# Mutating an antibody against a MoaD/ThiS family protein

The target, a MoaD/ThiS family protein from Actinomycetota: MKVKLRNPDRLLEISGPRTVTALLNQLEVVSEGVLVIRDATLLTRDERLGPDDEIEIRPVLSGGSHPAGDGR

The starting antibody Fv: VH: EVKLVESGGGLVKPGGSLKLSCTASGIDFYGFKMSWVRQIPEKRLEWVASINSPSNIFYPDSVKGRFTISRDNVRNILYLQMSSLRSEDTALYYCARLNVEGYWGQGTLVTVSS VL: DIVMTQAAFSNPVTLGTSASISCRSTKSIEKEDGVTPFYWYLQKPGQSPQLLIYQASNRASGVPDRFSSSGSGTDFTLRISRVEAEDVGVYYCAQGTGGTVTFGGGTKLEIK

The two are predicted to dock like this:
């Protein structure tokens, strides 16, 4: 599957995960810190993933220069 | 441009303490695992600590109980509090994001000598 | 405890030819969440380490396709086709089982 990350923008090839939880474990990212998106839809941790999925991961908190982390 | 900049290295006597800092810029910090890796020049790399969250912290036995990793997610700073320092802790200490991303700083030198 | 073993030096190679660097672990590096937590790094003279290969076989961003990695279990090999002068440095393998990290001792690539 292809995984898009931001800041910096990059695209990773990831194989093997079958759930959002497994993907986040492979990326070593806590689920509380990110949004997981497929086809403009937010996925939950239990959501299943396919090998041809295109996933975007965005931080829940935008950047480190703003104290907007709790602002949603 | 991703930058990881370490600071706080220096000369310290055996049994002493030192706190290292790493400022991250140009990279999403919160939620991502960060690590410290050390190296004696022309010698092997040794991982010494990782943190993802307060409940997800890892150390090898060589530093467990002496080193404490922490982070400030507002300022994007990674810390390493070192105590009970020994001569074998003398090394260049890198701040890093390991695994799939491979971002490393330039390192800060810690020298433990009487 | 997993120990990663590498020869300290590669066989010297002629520019434009192929090189291989081996890494052996004391225990099988098992898949976690569908991937093998095995990595290759290059440290060029005077530089910080850089990631070459992640999850046993994936090239990191910006790494040329003349770098490839193969192997599983306890035996892993990095292959460099068409060695260039910029490839000089020390190559480290690493494993990441269980959230811990162990590096090999490094293999210095030598050019004839």
């Amino acid at each position: 599957m292809k995984v898009k990350l931001r800041n910096p923008d990059r695209l990773l090839e990831i194989s093997g995960p079958r759930t959002v939880t497994a993907l986040l474990n492979q990326l070593e990212v806590v689920s509380e810190g990110v949004l997981v998106i497929r086809d403009a839809t937010l996925l939950t941790r239990d959501e299943r993933l396919g090998p041809d999925d295109e996933i975007e991961i965005r931080p829940v908190l935008s950047g480190g220069s703003h104290p907007a982390g709790d602002g949603r | 441009e991703v930058k990881l900049v370490e600071s706080g290295g220096g000369l310290v006597k055996p049994g002493g303490s030192l706190k290292l800092s790493c400022t991250a810029s140009g990279i999403d910090f919160y939620g991502f695992k960060m690590s410290w890796v050390r190296q004696i020049p022309e010698k092997r790399l040794e991982w010494v600590a990782s943190i993802n969250s307060p409940s997800n912290i890892f150390y090898p036995d060589s530093v467990k109980g002496r080193f404490t990793i922490s982070r400030d997610n507002v300022r994007n700073i990674l810390y390493l509090q070192m105590s009970s320092l020994r001569s074998e802790d003398t090394a260049l200490y890198y701040c890093a994001r390991l695994n799939v991303e491979g971002y490393w700083g330039q390192g800060t030198l810690v020298t433990v000598s009487s | 405890d997993i120990v990663m073993t590498q020869a300290a030096f590669s066989n010297p190679v002629t520019l434009g030819t192929s090189a291989s660097i081996s890494c052996r672990s004391t225990k099988s590096i098992e898949k976690e969440d569908g991937v093998t937590p095995f990595y290759w790094y290059l440290q060029k003279p005077g530089q910080s380490p850089q990631l070459l290969i992640y999850q046993a076989s994936n090239r990191a961003s910006g790494v040329p396709d003349r770098f490839s990695s193969s192997g599983s279990g306890t035996d892993f090999t990095l292959r460099i086709s068409r060695v260039e002068a910029e490839d000089v440095g020390v190559y480290y393998c690493a494993q990441g089982t269980g959230g811990t990290v162990t590096f090999g001792g490094g293999t210095k690539l030598e050019i004839k």

The heavy chain (HC) initially meets the target around Asn7–Leu12, Gln26–Gly33 and Pro59, while the light chain (LC) reaches Glu13 and the helical residues Ala22, Asn25 and Gln26. Antibody residues carry an HC or LC prefix, target residues have none, and each chain is numbered sequentially. All structures and binding effects are computed, not measured, and may be mistaken.

## HC D28Y

What does tyrosine do in place of this CDR-H1 aspartate?

It is predicted to strengthen binding greatly, and the variant becomes the parent sequence. HC Tyr28 keeps the aspartate's backbone pairing with Asn7 and its packing against Asn7 and Pro59. It gives up a further hydrogen bond to Asn7 but bonds to the Gly33 and Val60 backbones, suggesting that the ring carries its hydroxyl to partners beyond aspartate's reach.

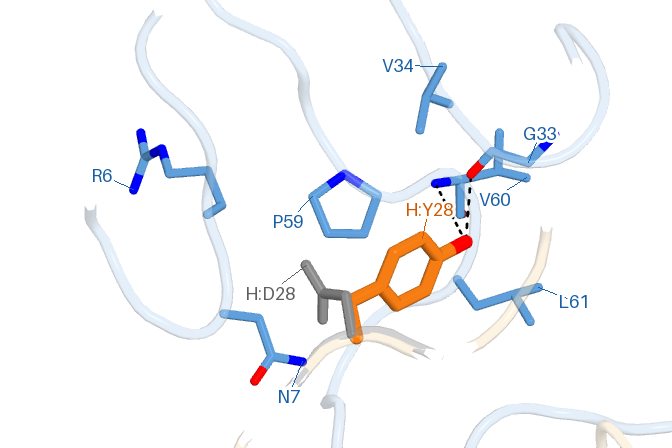
HC D28Y, with the old side chain gray, the new one orange and target residues including Asn7, Gly33 and Val60 blue. Here and below, any dashes link polar atoms that lie close in one sampled model; only those that persist from model to model count as bonds in the text.

## HC I27T, Y28I, F32Y; LC V35N

How does the complex respond to these four mutations?

The modelled interaction gets much weaker, and no reliable pose emerges. Isoleucine lacks the hydroxyl of HC Tyr28, while the other mutations add polarity where the parent sequence rests against Pro8, Val29 and Gln26. Either effect could contribute.

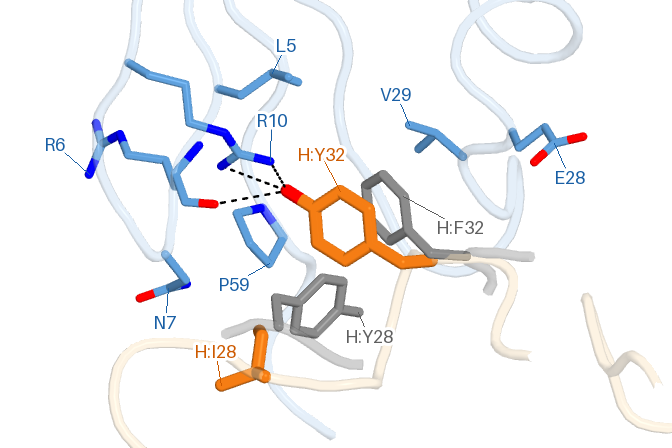
HC Y28I and F32Y near Asn7, Val29 and Pro59.

## HC Y28Q, Y30L, E101P; LC Y54I

What follows from replacing three tyrosines and a glutamate?

The set is predicted to destabilize the complex. HC Gln28 bonds to the Arg6 and Ile57 backbones instead of Asn7, Gly33 and Val60, and HC Leu30 keeps Gly33 but loses Leu61. HC Pro101 trades the Arg10 salt bridge for packing, and LC Ile54 loses the bond to Glu13. New hydrogen bonds elsewhere, to Arg10 and Gln26, apparently cannot compensate.

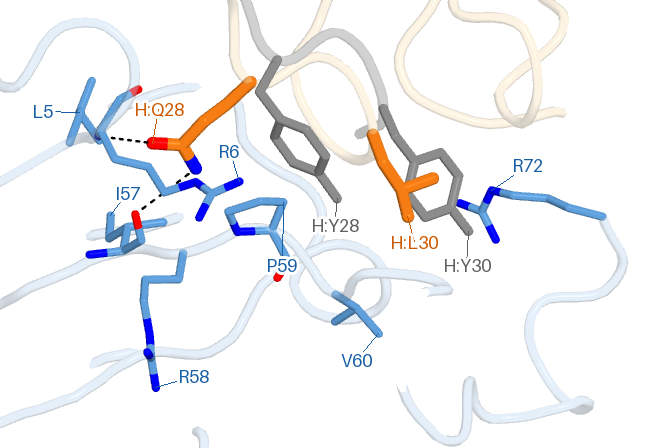
HC Y28Q and Y30L with Arg6, Ile57 and Pro59.

## HC G31L

What happens when this glycine gains a leucine side chain?

This mutation alone is predicted to weaken binding sharply. HC Gly31 pairs backbone to backbone with Val30, whereas the variant cannot be placed with confidence. Leucine may project too far for such a close approach.

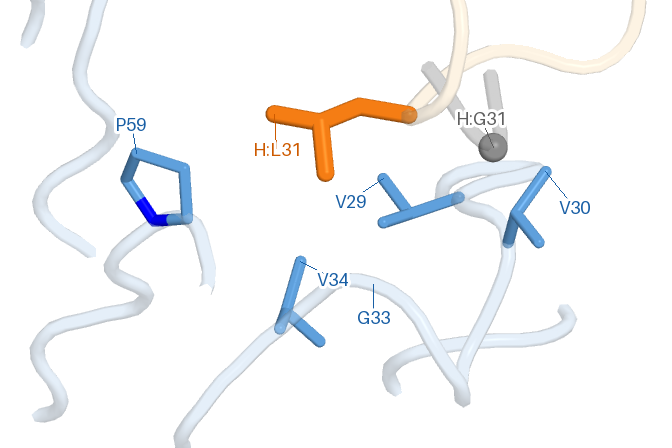
HC G31L beside Val29, Val30 and Val34.

## HC G26R, K33S, V100S; LC D33Y

How does this redistribution of charge and bulk fare?

It is predicted to destabilize the complex severely, leaving the pose uncertain. Serines cannot reproduce the HC Lys33 salt bridge to Glu28 or the hydrophobic contact of HC Val100 with Leu12. LC Tyr33 also puts a ring where aspartate bonds to Asn25. No single cause is isolated.

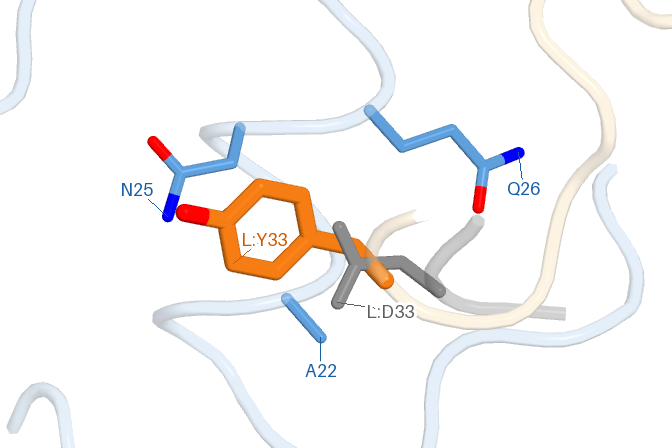
LC D33Y with Ala22, Asn25 and Gln26.

## HC Y28K, N99Q; LC D33S, Y54F

What comes of exchanging these hydrogen-bonding residues?

The modelled interaction becomes far weaker. Without a dependable pose, only the old contacts offer clues: the removed tyrosine hydroxyls probably supply the bonds to the Gly33, Val60 and Glu13 backbones, and lengthening HC Asn99 may misalign its bond to Gln26.

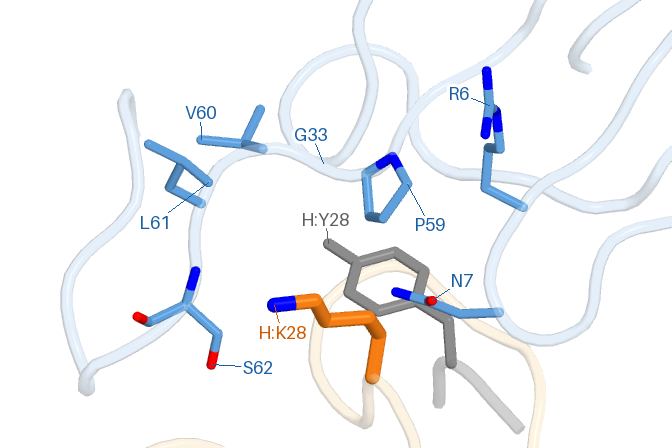
HC Y28K near Asn7, Gly33 and Val60.

## HC G26W, Y28L, N52H, E101M

What is the effect of mutating all three heavy-chain loops this way?

The combination is predicted to weaken binding greatly, and its placement is unresolved. Methionine cannot form the Arg10 salt bridge, leucine has no hydroxyl, and tryptophan might crowd Asn7 and Pro8.

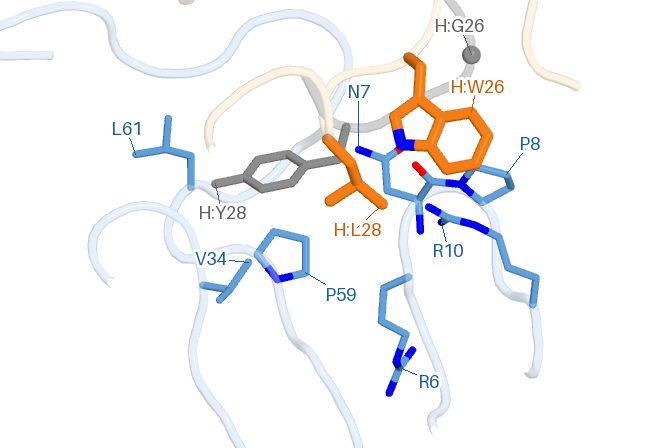
HC Y28L and G26W, laid onto the parent's pose, near Asn7, Pro8 and Pro59.

## HC Y28G, K33Q, S53N; LC G34D

Which way does this set move the prediction?

The modelled interaction gets much weaker, with no trustworthy arrangement of the partners. Losing the ring against Pro59 and the positive charge facing Glu28 seems the likeliest explanation, since HC Ser53 and LC Gly34 only graze the target.

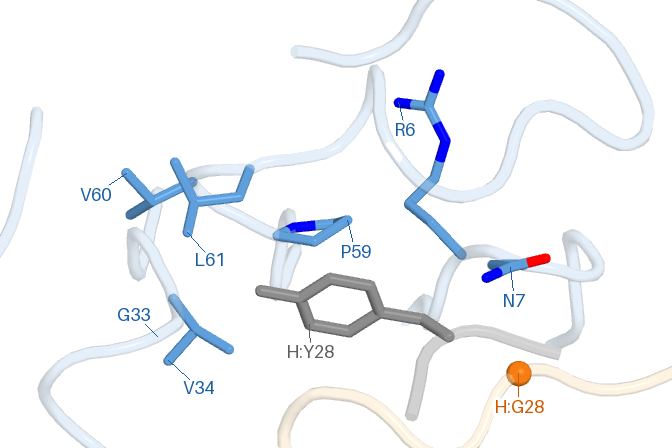
HC Y28G with Asn7, Gly33 and Pro59.

## HC Y30W, E101K; LC Y54F, N58E

What do two aromatic swaps and two charge changes produce?

Together they are predicted to destabilize the complex greatly. The pose is uncertain, but HC Lys101 would plausibly repel Arg10, the glutamate's partner. Both LC mutations also alter residues that bond to the Glu13 backbone.

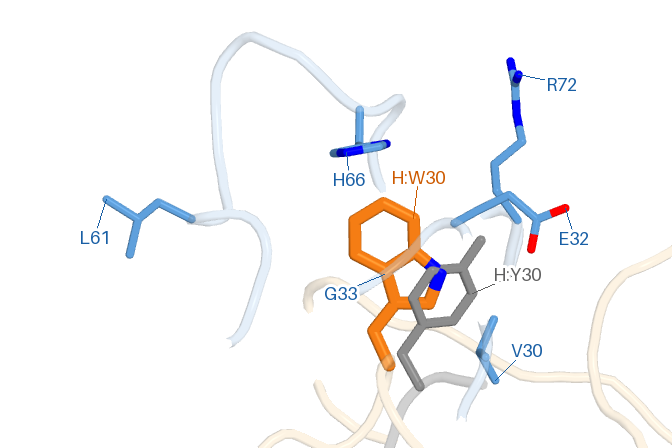
HC Y30W near Glu32, Gly33 and Leu61.

## HC Y28D, S53N; LC E32D, D33E

What if HC Asp28 returns alongside three conservative mutations?

This is predicted to weaken binding substantially. HC Asp28 resumes its original contacts and loses the bonds to Gly33 and Val60, mirroring the first variant. LC Glu33 keeps a bond to Asn25 but loses Ala22 and Gln26, which may add to the cost.

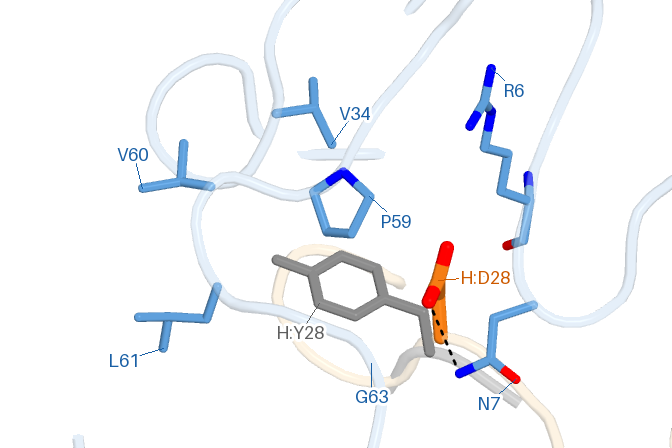
HC Y28D beside Asn7, Pro59 and Val60.

## LC K31Y, A56P, N58D, G96S

What is the effect of mutating all three light-chain loops this way?

The modelled interaction gets stronger, and this variant becomes the parent sequence. Where LC Asn58 bonds to the Glu13 backbone, LC Asp58 engages both backbone and side chain of Ser15, natural donors for a carboxylate. LC Ser96 only brushes Glu28, and LC Tyr31 and LC Pro56 make no lasting contact.

Elsewhere, HC Asn99 gains Leu27 and HC Val100 gains Gln26, while LC Asp33 releases Asn25 and Gln26. The Ser15 bonds plausibly help, but no mutation here is tested alone.

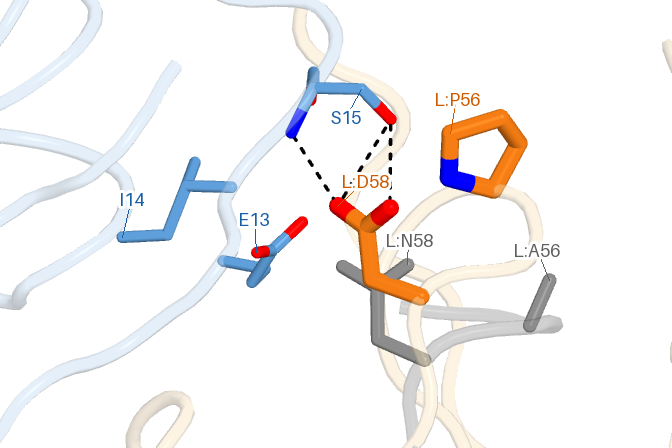
LC N58D and A56P with Glu13, Ile14 and Ser15.

## HC G26E, G31P, E101D; LC Y54T

How does replacing two glycines and shortening two side chains turn out?

It is predicted to weaken binding. HC Pro31 preserves the Val30 pairing and adds packing, and HC Asp101 keeps the Arg10 salt bridge. However, the pose shifts: HC Tyr28 loses its bonds to Asn7 and Gly33 and its contact with Pro59, and LC Thr54 does not reach Glu13. These losses seem to outweigh new hydrogen bonds from CDR-H3.

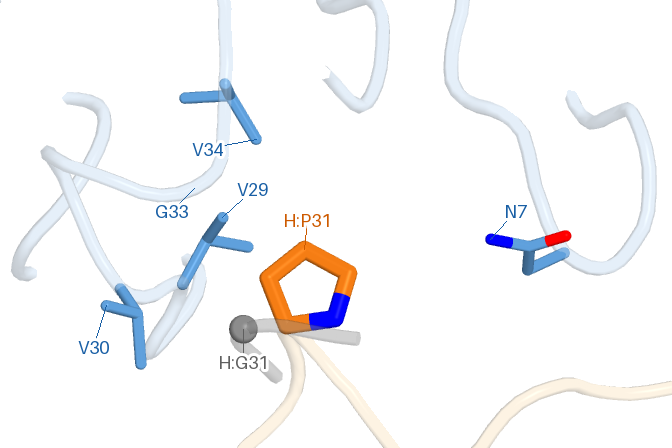
HC G31P near Val29, Val30 and Gly33.

## HC Y28E, F32Y; LC Y54N, D58E

Where do these polar replacements lead?

They are predicted to destabilize the complex markedly, and no clear pose results. The tyrosine ring against Pro59 and Leu61 is gone, and altered side-chain lengths may break the LC bonds to Glu13 and Ser15.

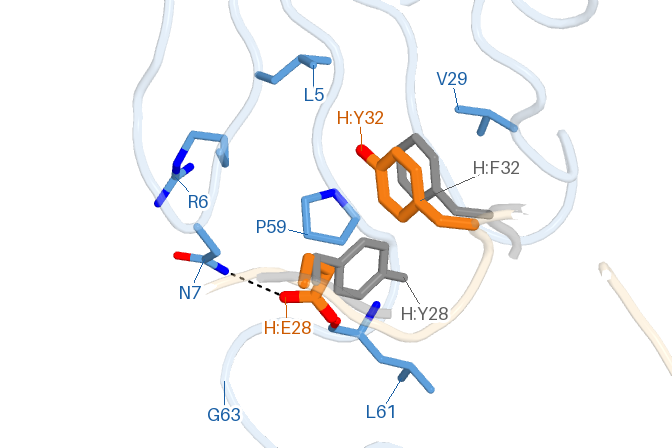
HC Y28E and F32Y with Asn7, Val29 and Pro59.

## LC G34A

What does an added methyl group do here?

Predicted binding stays about the same, so the parent sequence is retained. Glycine skims Ser15 through Arg18 and alanine skims only Arg18, suggesting a peripheral position.

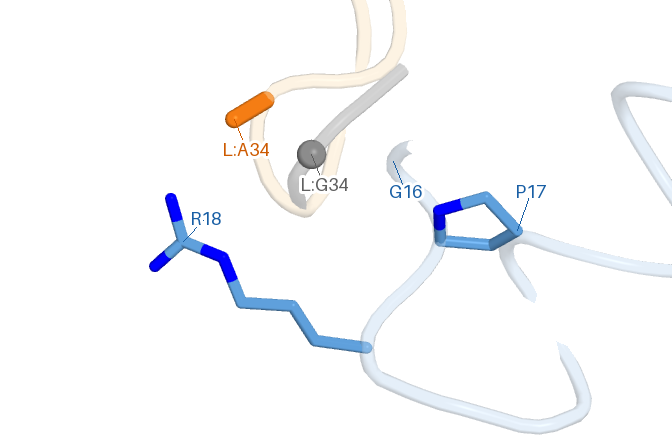
LC G34A beside Gly16, Pro17 and Arg18.

## LC P37H

How does histidine compare with this proline?

The modelled interaction is essentially unchanged, and the mutation is not kept. Unlike proline, LC His37 rests against Asn25, and LC Gln55 gains a bond to the Ser15 backbone. The contacts do not explain why no benefit follows.

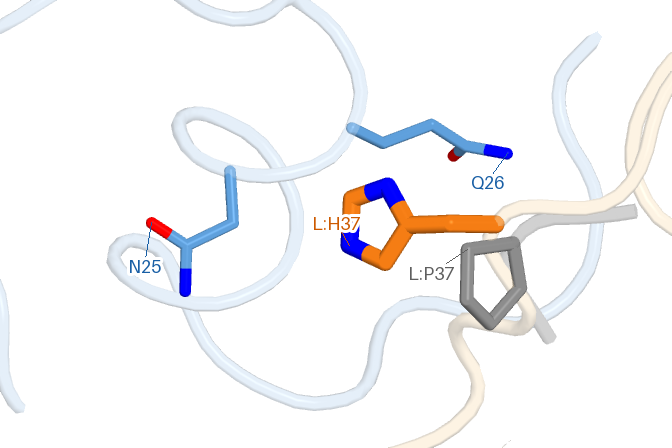
LC P37H with Asn25 and Gln26.

## HC Y28L, F32L, N99D; LC G34N

What results when leucines replace two rings, alongside two polar mutations?

The modelled interaction gets far weaker, without a credible pose. The leucines may not match the aromatic packing against Pro59, Leu61 and Val29, and HC Asp99 would bring a negative charge close to Glu28.

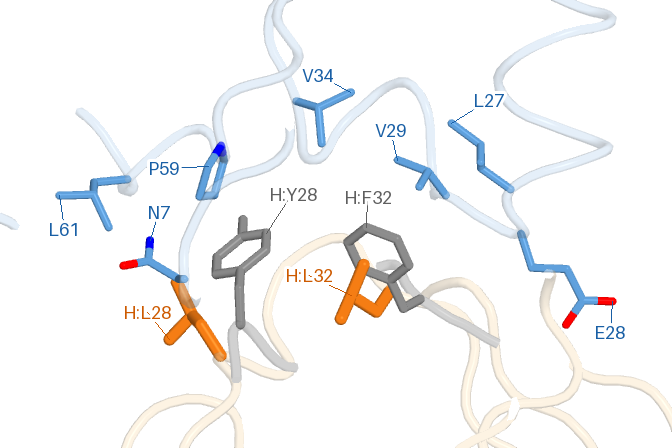
HC Y28L and F32L near Asn7, Val29 and Leu61.

## The resulting design

The best design combines HC D28Y with LC K31Y, A56P, N58D and G96S, and its modelled interaction is far stronger than that of the starting antibody.

Its sequence: VH: EVKLVESGGGLVKPGGSLKLSCTASGIYFYGFKMSWVRQIPEKRLEWVASINSPSNIFYPDSVKGRFTISRDNVRNILYLQMSSLRSEDTALYYCARLNVEGYWGQGTLVTVSS VL: DIVMTQAAFSNPVTLGTSASISCRSTKSIEYEDGVTPFYWYLQKPGQSPQLLIYQPSDRASGVPDRFSSSGSGTDFTLRISRVEAEDVGVYYCAQSTGGTVTFGGGTKLEIK

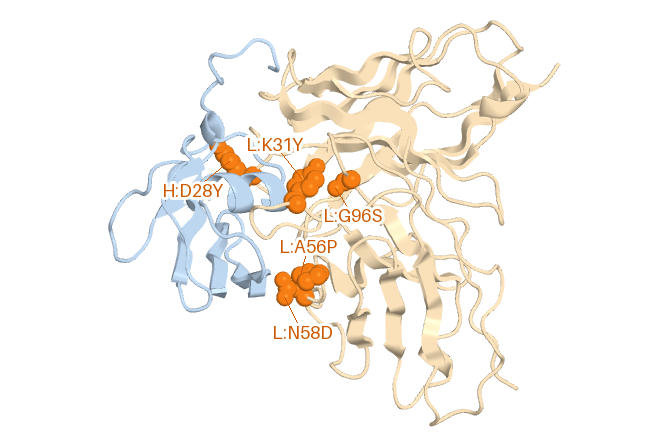
The final complex, with the target pale blue, the antibody pale orange and the mutated side chains as orange spheres.

## What this target wants

The predictions favor a binder that hydrogen-bonds to the target's exposed backbone. The clearest preference is tyrosine at HC 28, which lies against Asn7, Pro59 and Leu61 and bonds to the Gly33, Val60 and Leu61 backbones. Glycine is favored at HC 31, opposite Val30.

Other preferences rest on combined mutations and are less certain: positive HC Lys33 facing Glu28, negative HC Glu101 facing Arg10, aromatic HC Tyr30 and HC Phe32 against Leu61 and Val29, and neutral HC Asn99 beside Leu27 and Glu28. Along the target strand, LC Tyr54 and LC Asp58 provide polar partners for Glu13 and Ser15.

The predictions argue against replacing HC Tyr28, putting leucine at HC 31, or removing either salt bridge. Alanine at LC 34 and histidine at LC 37 are tolerated but bring no predicted gain.